# Substitutions in a minibinder against an Escherichia helix-turn-helix protein

The target is a helix-turn-helix domain-containing protein from Escherichia.

Target sequence: IIMYGEIKRELDKMSSLSGEDFRRLRKLIGVTQSQFASLLDVDVKTVSRIERGYCRISARMAFALHFVYGVYRNIHTEHQIQEFEKKERERQQMLRESESAAAAERRQQRQLRPADPRLTHGSGKRKKKKRR

Starting binder: MSKEEIKKEKETVEAQKERFERNKEQNYKNFKEKVKAYYKETGELSLDEGIDLFFTVYGRIAELFDSILERLDELLKQ

In silico complex, binder last:
């Protein structure tokens, strides 16, 4: 069954990746910027500019990215994918625990400082996504 | 990395490459259908452009596998 409109939505999601999410996807796949540029058939400067937020992901590149990510998912066993996801959850938990420990240490030093609001990336996608 | 770890990684990459190659025909059919659907919806990326893109990116993935295996073989020589 051909699902028209679904592919456009999927590619729009790829085209709208933030530079940071694009970088995370590259690191998930396990390649350098140069290797990623080769995989996507673009100049390495384009990959760098996308990751820094200076350049958009074209439709052609979104298709290439969709294919590369699809191959990545296809060649890994379900176990390998689950192990990666488990490690990522553990890494994020350790980061949260480290931040909590740092906050408690500052409170014990009687000079409690609020967390730097800029470190929470107030304009970040995380907060906007949760609202909608 | 120990020689045993390098050999295991090489076996993993070889299995991934074999799976990638085994899936070529199905990946091609799926990719063409997606390009056709997208072009019908948006007018962007003709089938000819999509076919060229498929083989270009497929070739680059194959080159990456070969490059990784070549490096692992170099490490095993040490």
């Amino acid at each position: 069954i051909i699902m028209y409109g679904e592919i456009k939505r999927e590619l729009d999601k790829m085209s709208s990746l933030s530079g940071e999410d694009f970088r995370r996807l590259r690191k998930l796949i396990g390649v350098t910027q140069s290797q990623f540029a080769s995989l996507l058939d673009v100049d390495v400067k384009t990959v760098s500019r996308i990751e820094r937020g200076y350049c958009r992901i074209s439709a052609r590149m979104a298709f290439a990215l969709h294919f590369v990510y699809g191959v990545y998912r296809n060649i890994h066993t379900e176990h390998q994918i689950q192990e990666f996801e488990k490690k990522e959850r553990e890494r994020q938990q350790m980061l949260r625990e480290s931040e909590s420990a740092a906050a408690a240490e500052r409170r014990q030093q009687r000079q409690l400082r609020p967390a730097d609001p800029r470190l929470t990336h107030g304009s970040g996608k995380r907060k906007k996504k949760k609202r909608r | 990395m120990s020689k045993e770890e390098i050999k295991k990684e090489k076996e993993t990459v070889e299995a991934q490459k074999e799976r990638f190659e085994r899936n070529k025909e199905q990946n091609y059919k799926n990719f063409k259908e997606k390009v056709k659907a997208y072009y019908k919806e948006t007018g962007e990326l003709s089938l000819d452009e999509g076919i060229d893109l498929f083989f270009t990116v497929y070739g680059r993935i194959a080159e990456l596998f070969d490059s990784i295996l070549e490096r692992l073989d170099e490490l095993l020589k040490q």

Nothing here is measured: structures and outcomes alike are computed predictions.

## Contacts along both binder helices

The first substitution, p.Leu64Glu, replaces a helix 2 leucine that rests against target Leu39. This variant is a drop, predicted to bind far worse than the start, which remains the working design. It has no reliable binding pose, probably because a carboxylate is a poor partner for a leucine.

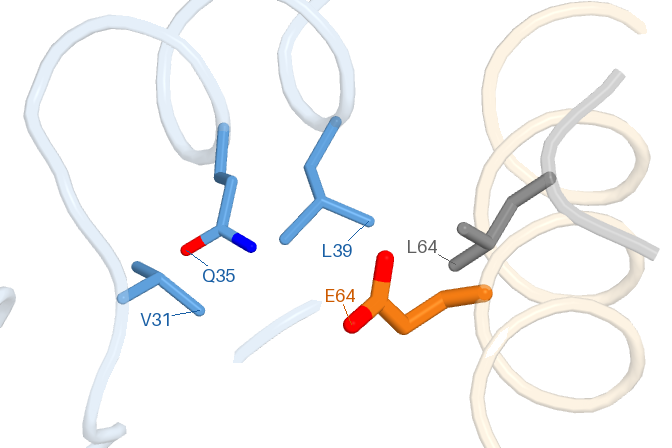
p.Leu64Glu near target Val31, Gln35 and Leu39, with the old side chain gray, the new one orange and target residues blue. These views use one predicted model apiece and draw its polar contacts as dashes; the text follows the consensus of the predictions, so the two can differ.

On helix 1, p.Lys34Arg changes a lysine that touches target Ile7 and hydrogen-bonds to target His66. Introduced into the binder, it lowers the predicted affinity. Arginine reaches both residues but loses the hydrogen bond, suggesting that positive charge alone isn't enough.

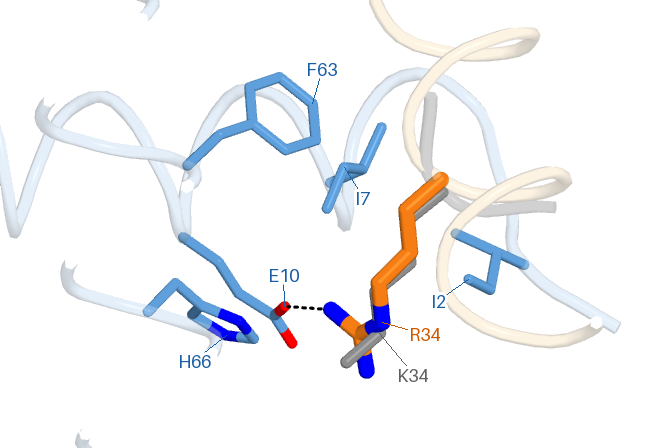
p.Lys34Arg among target Ile2, Ile7, Glu10, Phe63 and His66.

With p.Gln16Ser, a helix 1 side chain lying against target Ile75 gets shorter. In terms of predicted binding, it is a step backward. Serine still touches Ile75, but likely covers less of its nonpolar surface.

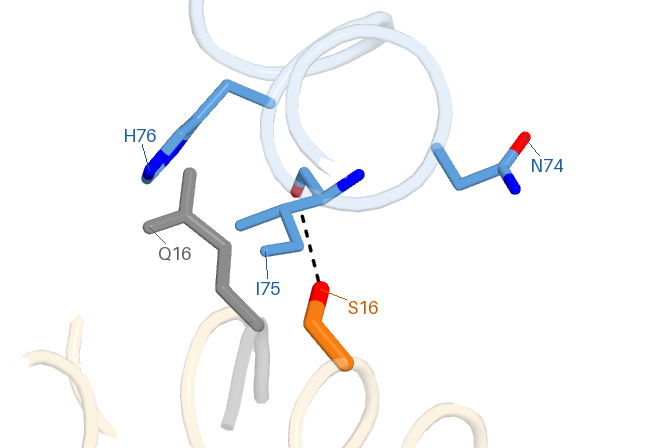
p.Gln16Ser beside target Asn74, Ile75 and His76.

The binder arginine replaced in p.Arg60Ile sits on helix 2, where it contacts target Ser38 and Leu39, hydrogen-bonds to the Ser38 backbone and forms a salt bridge with target Asp41. My read of the prediction: probably a large loss in affinity. No dependable complex emerges, plausibly because isoleucine can make neither polar interaction.

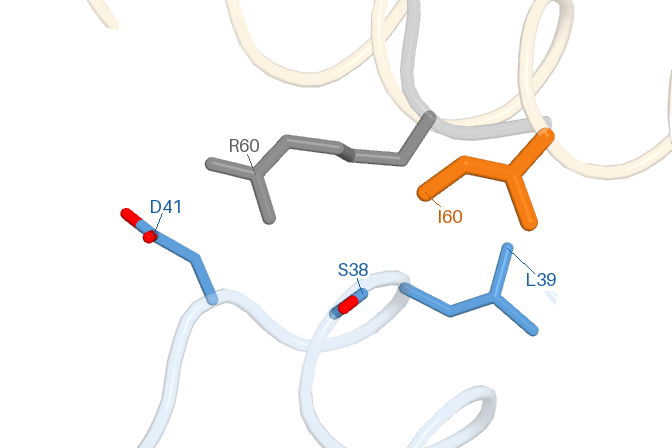
p.Arg60Ile facing target Ser38, Leu39 and Asp41.

Next door, p.Ile61Trp enlarges a residue touching target Phe67 and Val71. This one is a drop, expected to bind worse. Tryptophan reaches target Ile29, Leu39, Val68, Val71, Tyr72 and Ile75, but contacts elsewhere with target Lys8, Ala59 and Arg60 are lost. The bulky ring may disturb how the rest of the binder sits.

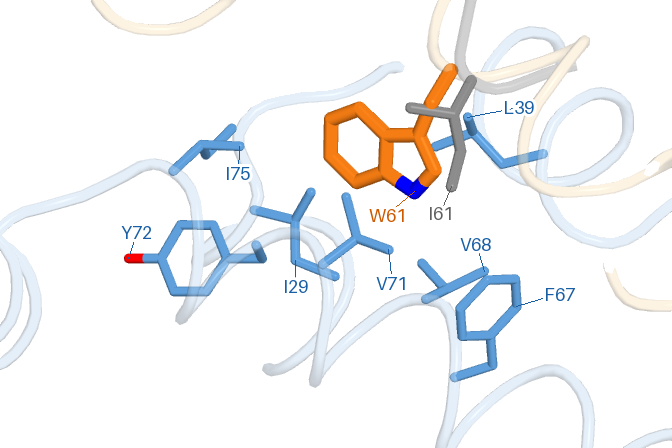
p.Ile61Trp among target Ile29, Leu39, Phe67, Val68, Val71, Tyr72 and Ile75.

Back on helix 1, p.Lys34Pro removes the lysine that meets target Ile7 and His66. The resulting affinity is predicted to be compromised. Proline keeps only Ile7, the binder shifts, and its Lys40, Thr42 and Ile61 lose contacts. Proline cannot donate the hydrogen bond and probably distorts the helix too.

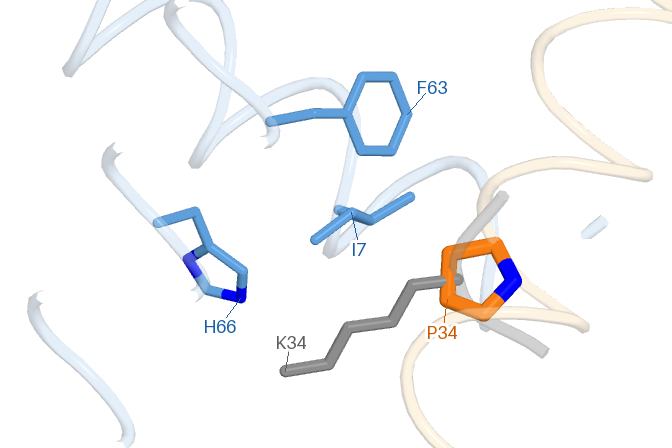
p.Lys34Pro near target Ile7, Phe63 and His66.

In p.Phe54Ile, a branched aliphatic side chain replaces a helix 2 ring that leans on target Phe67. For modelled binding, this is a long step backward. The binder can't be placed with confidence, which hints that the site needs ring-to-ring packing as well as hydrophobicity.

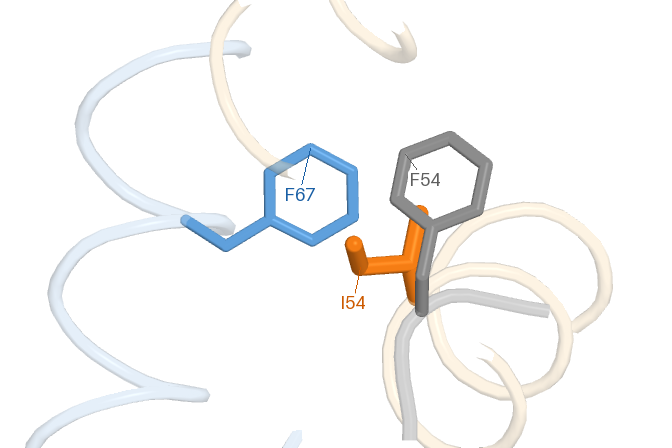
p.Phe54Ile beside target Phe67.

The p.Arg60Glu substitution reverses the charge of the binder residue engaging target Ser38, Leu39 and Asp41. Here's my read: probably a steep fall in affinity, going by the model. No convincing pose is found, and repulsion from Asp41 is a likely contributor.

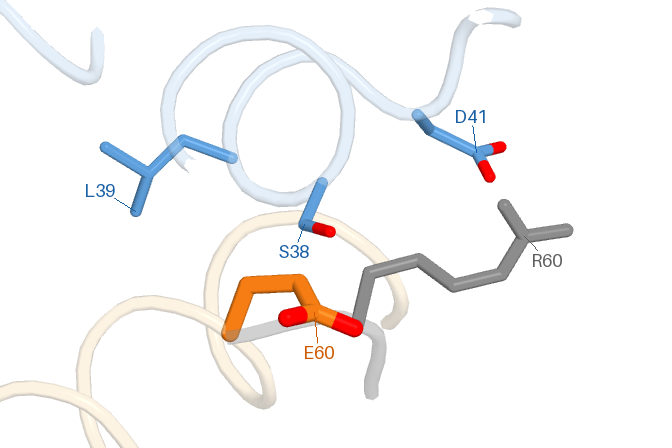
p.Arg60Glu facing target Ser38, Leu39 and Asp41.

With p.Phe54Lys, the ring against target Phe67 becomes a flexible, charged chain. The variant is a drop, with far weaker predicted binding. As with isoleucine, the pose is uncertain, so the missing aromatic ring looks like the shared problem.

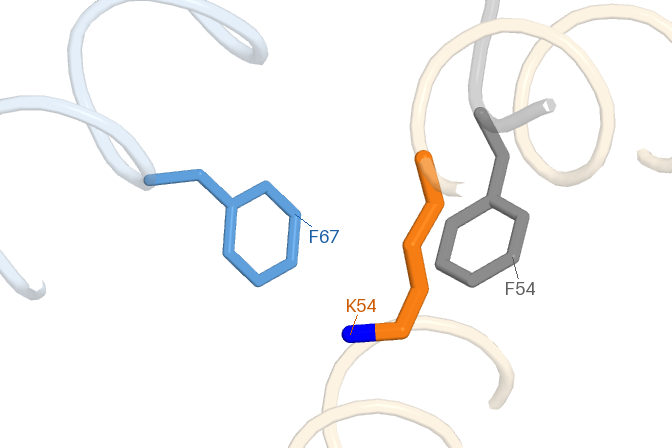
p.Phe54Lys beside target Phe67.

At p.Gln16Ile, the glutamine resting on target Ile75 gives way to a hydrocarbon. Introduced into the binder, it improves predicted affinity, and this variant becomes the working design. The partner is still Ile75, which presumably prefers another isoleucine to polar glutamine or small serine.

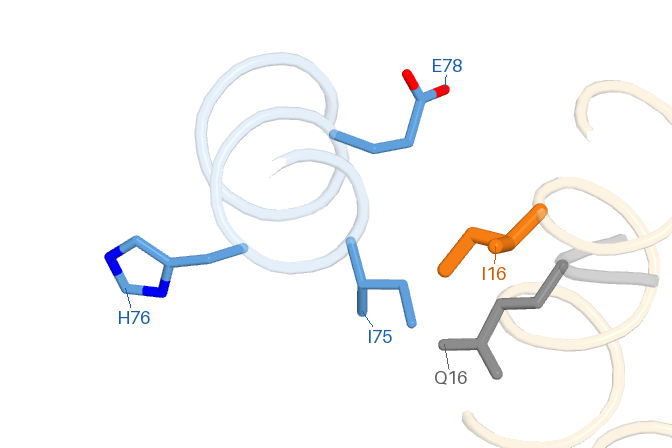
p.Gln16Ile near target Ile75, His76 and Glu78.

## Around target Ala59 to Ala64

In the binder's loop, p.Glu44Trp replaces a glutamate touching target Ala59. In predicted binding, it falls far behind the working design. Tryptophan contacts target Ala59 and Arg60, and although contacts appear elsewhere, binder Lys34, Leu45 and Ile61 lose target Phe63, Arg60 and Phe67, respectively. The ring may crowd the loop, and removing a negative charge near target Arg60 could also cost something.

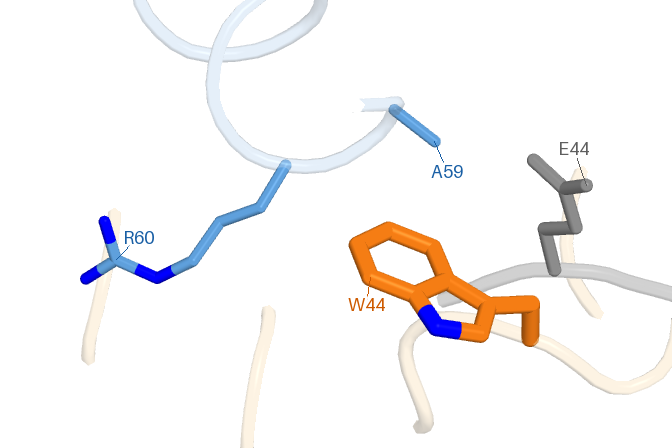
p.Glu44Trp beside target Ala59 and Arg60.

The p.Val35Met substitution lengthens a helix 1 side chain set against target Phe63. I read the prediction as probably a large loss in affinity. Methionine still meets Phe63 and binder Leu45 picks up target Ala59, so the contacts don't explain the result.

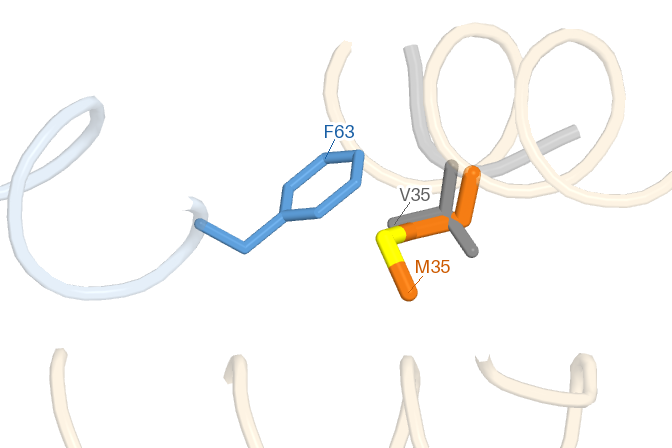
p.Val35Met against target Phe63.

On helix 2, p.Leu53Arg changes a leucine lying against target Arg60 and Ala64. This variant is a drop, computed to bind far worse. It yields no trustworthy pose, perhaps because it pushes a long, positive side chain into a packed spot beside the target's own arginine.

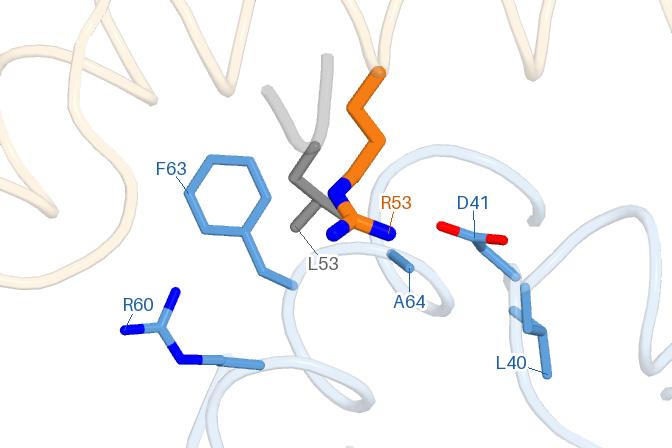
p.Leu53Arg among target Leu40, Asp41, Arg60, Phe63 and Ala64.

## Helix 1 along target Phe67 to Gln82

The arginine replaced in p.Arg19Ile has no consistent contact with the target. The substitution gives a higher predicted affinity and joins Ile16 in the working design. Ile19 nestles against target Ile75, Glu78, His79 and Gln82. Nearby, binder Ile16 gains target His79, binder Phe20 gains target Ile75, and binder Asn23 hydrogen-bonds to target Glu78. A compact hydrophobe seems to let this whole stretch settle closer.

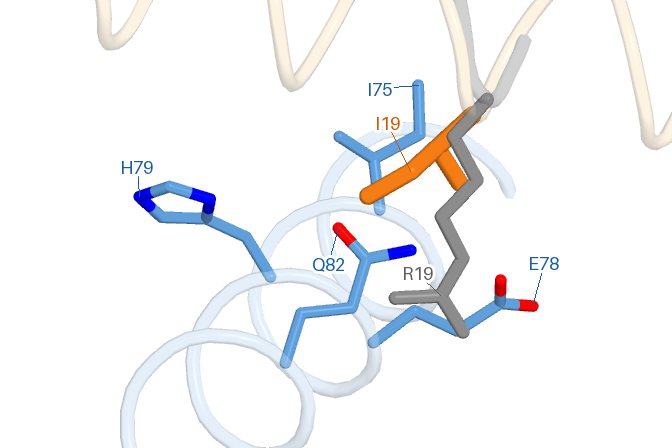
p.Arg19Ile with target Ile75, Glu78, His79 and Gln82, the old binder overlaid on the new pose.

Then p.Ile19Gln puts an amide in place of that isoleucine, which touches target Ile75, Glu78, His79 and Gln82. In terms of expected binding, it is a big step backward. Glutamine only grazes Glu78, and the contacts just gained by binder Ile16, Phe20 and Asn23 disappear. The earlier benefit therefore probably comes from isoleucine's packing more than from removing arginine's charge.

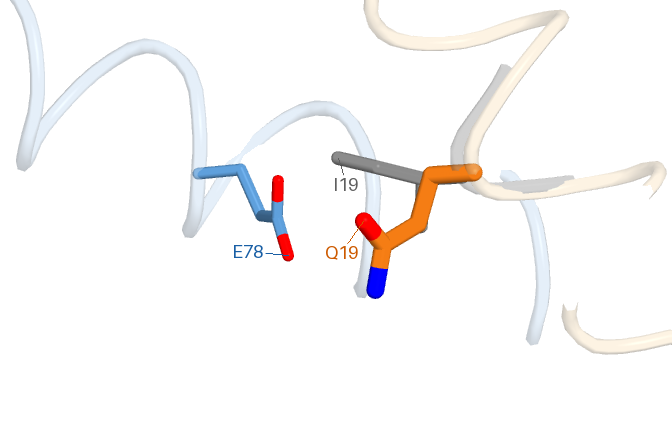
p.Ile19Gln near target Glu78, the old binder overlaid on the new pose.

With p.Phe20Asn, a ring spanning target Val71 and Ile75 becomes a small amide. My read: probably much lower affinity, as modelled. Asparagine keeps only Ile75, binder Ile16 loses target His79, and distant binder Tyr38 and Thr42 lose target Lys8. The ring may help seat the entire helix.

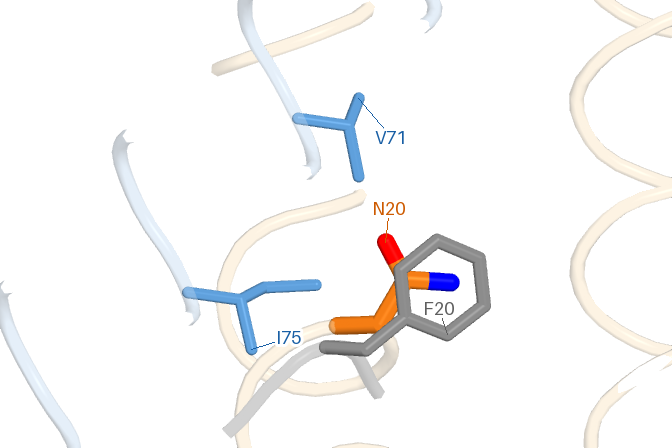
p.Phe20Asn beside target Val71 and Ile75.

Further along, p.Asn27Tyr replaces an asparagine in contact with target Phe67. This variant is a keeper, predicted to bind better, and becomes the working design. Tyrosine covers target Phe67, Val71 and Asn74 and hydrogen-bonds to Asn74. Binder Asn23 also bonds to Asn74, and binder Glu41 to the target Gly5 backbone, while binder Phe20 and Phe65 let go of target Ile75. A ring with a polar tip likely suits this border between nonpolar and polar surface.

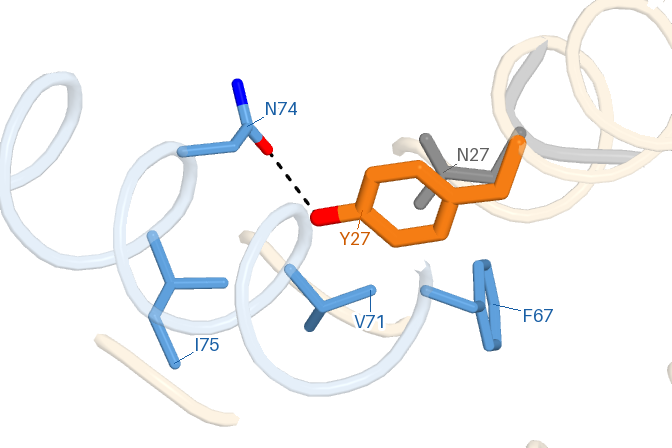
p.Asn27Tyr among target Phe67, Val71, Asn74 and Ile75.

## The edge at target Ser38 and Asp41

In p.Arg60Asn, a short, neutral amide replaces the binder arginine that engages target Ser38, Leu39 and Asp41. Predicted affinity is roughly conserved, and the working design keeps arginine. Asparagine retains the Ser38 contact and backbone hydrogen bond but gives up Leu39 and the salt bridge, while binder Ile61 loses target Val71. Since neither isoleucine nor glutamate offers a side-chain donor, that hydrogen bond appears to matter more than the salt bridge.

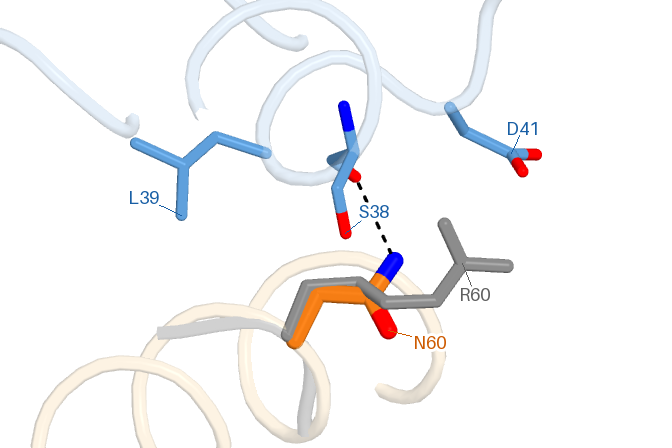
p.Arg60Asn facing target Ser38, Leu39 and Asp41.

## The whole interface

The best design is p.Gln16Ile/p.Arg19Ile/p.Asn27Tyr, which has a confidently modelled interface and is predicted to bind far better than the start.

Final sequence: MSKEEIKKEKETVEAIKEIFERNKEQYYKNFKEKVKAYYKETGELSLDEGIDLFFTVYGRIAELFDSILERLDELLKQ

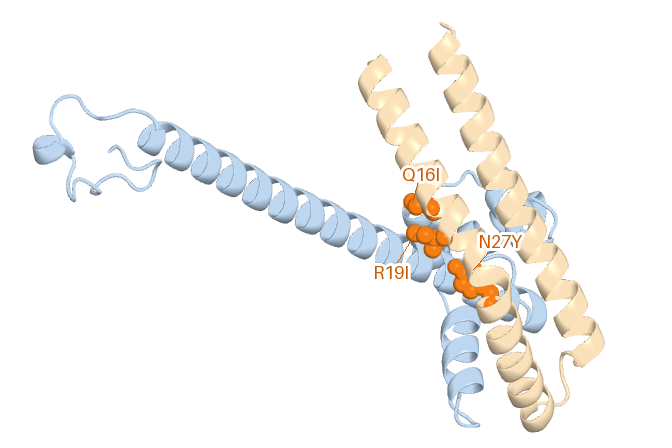
The final complex, with the target pale blue, the binder pale orange and side chains that differ from the start as orange spheres.

The predictions favor nonpolar cover along the target surface running from Phe63 through Phe67 and Val71 to Ile75. On binder helix 1, that means isoleucine at 16 and 19, phenylalanine at 20, tyrosine at 27 and a small valine at 35. Binder Phe31 and Tyr38 also lie against this surface, though neither is varied here. On helix 2, the predictions prefer leucine at 53 and 64, an aromatic ring at 54 and isoleucine at 61.

Among the binder's polar positions, they favor lysine at 34, glutamate at 44, and a hydrogen-bond donor at 60, arginine or asparagine, for the target Ser38 backbone. They argue against charges at 53, 54 and 64, polar side chains at 16, 19 and 20, proline at 34, and extra bulk at 35, 44 and 61, even where the larger residue touches more of the target.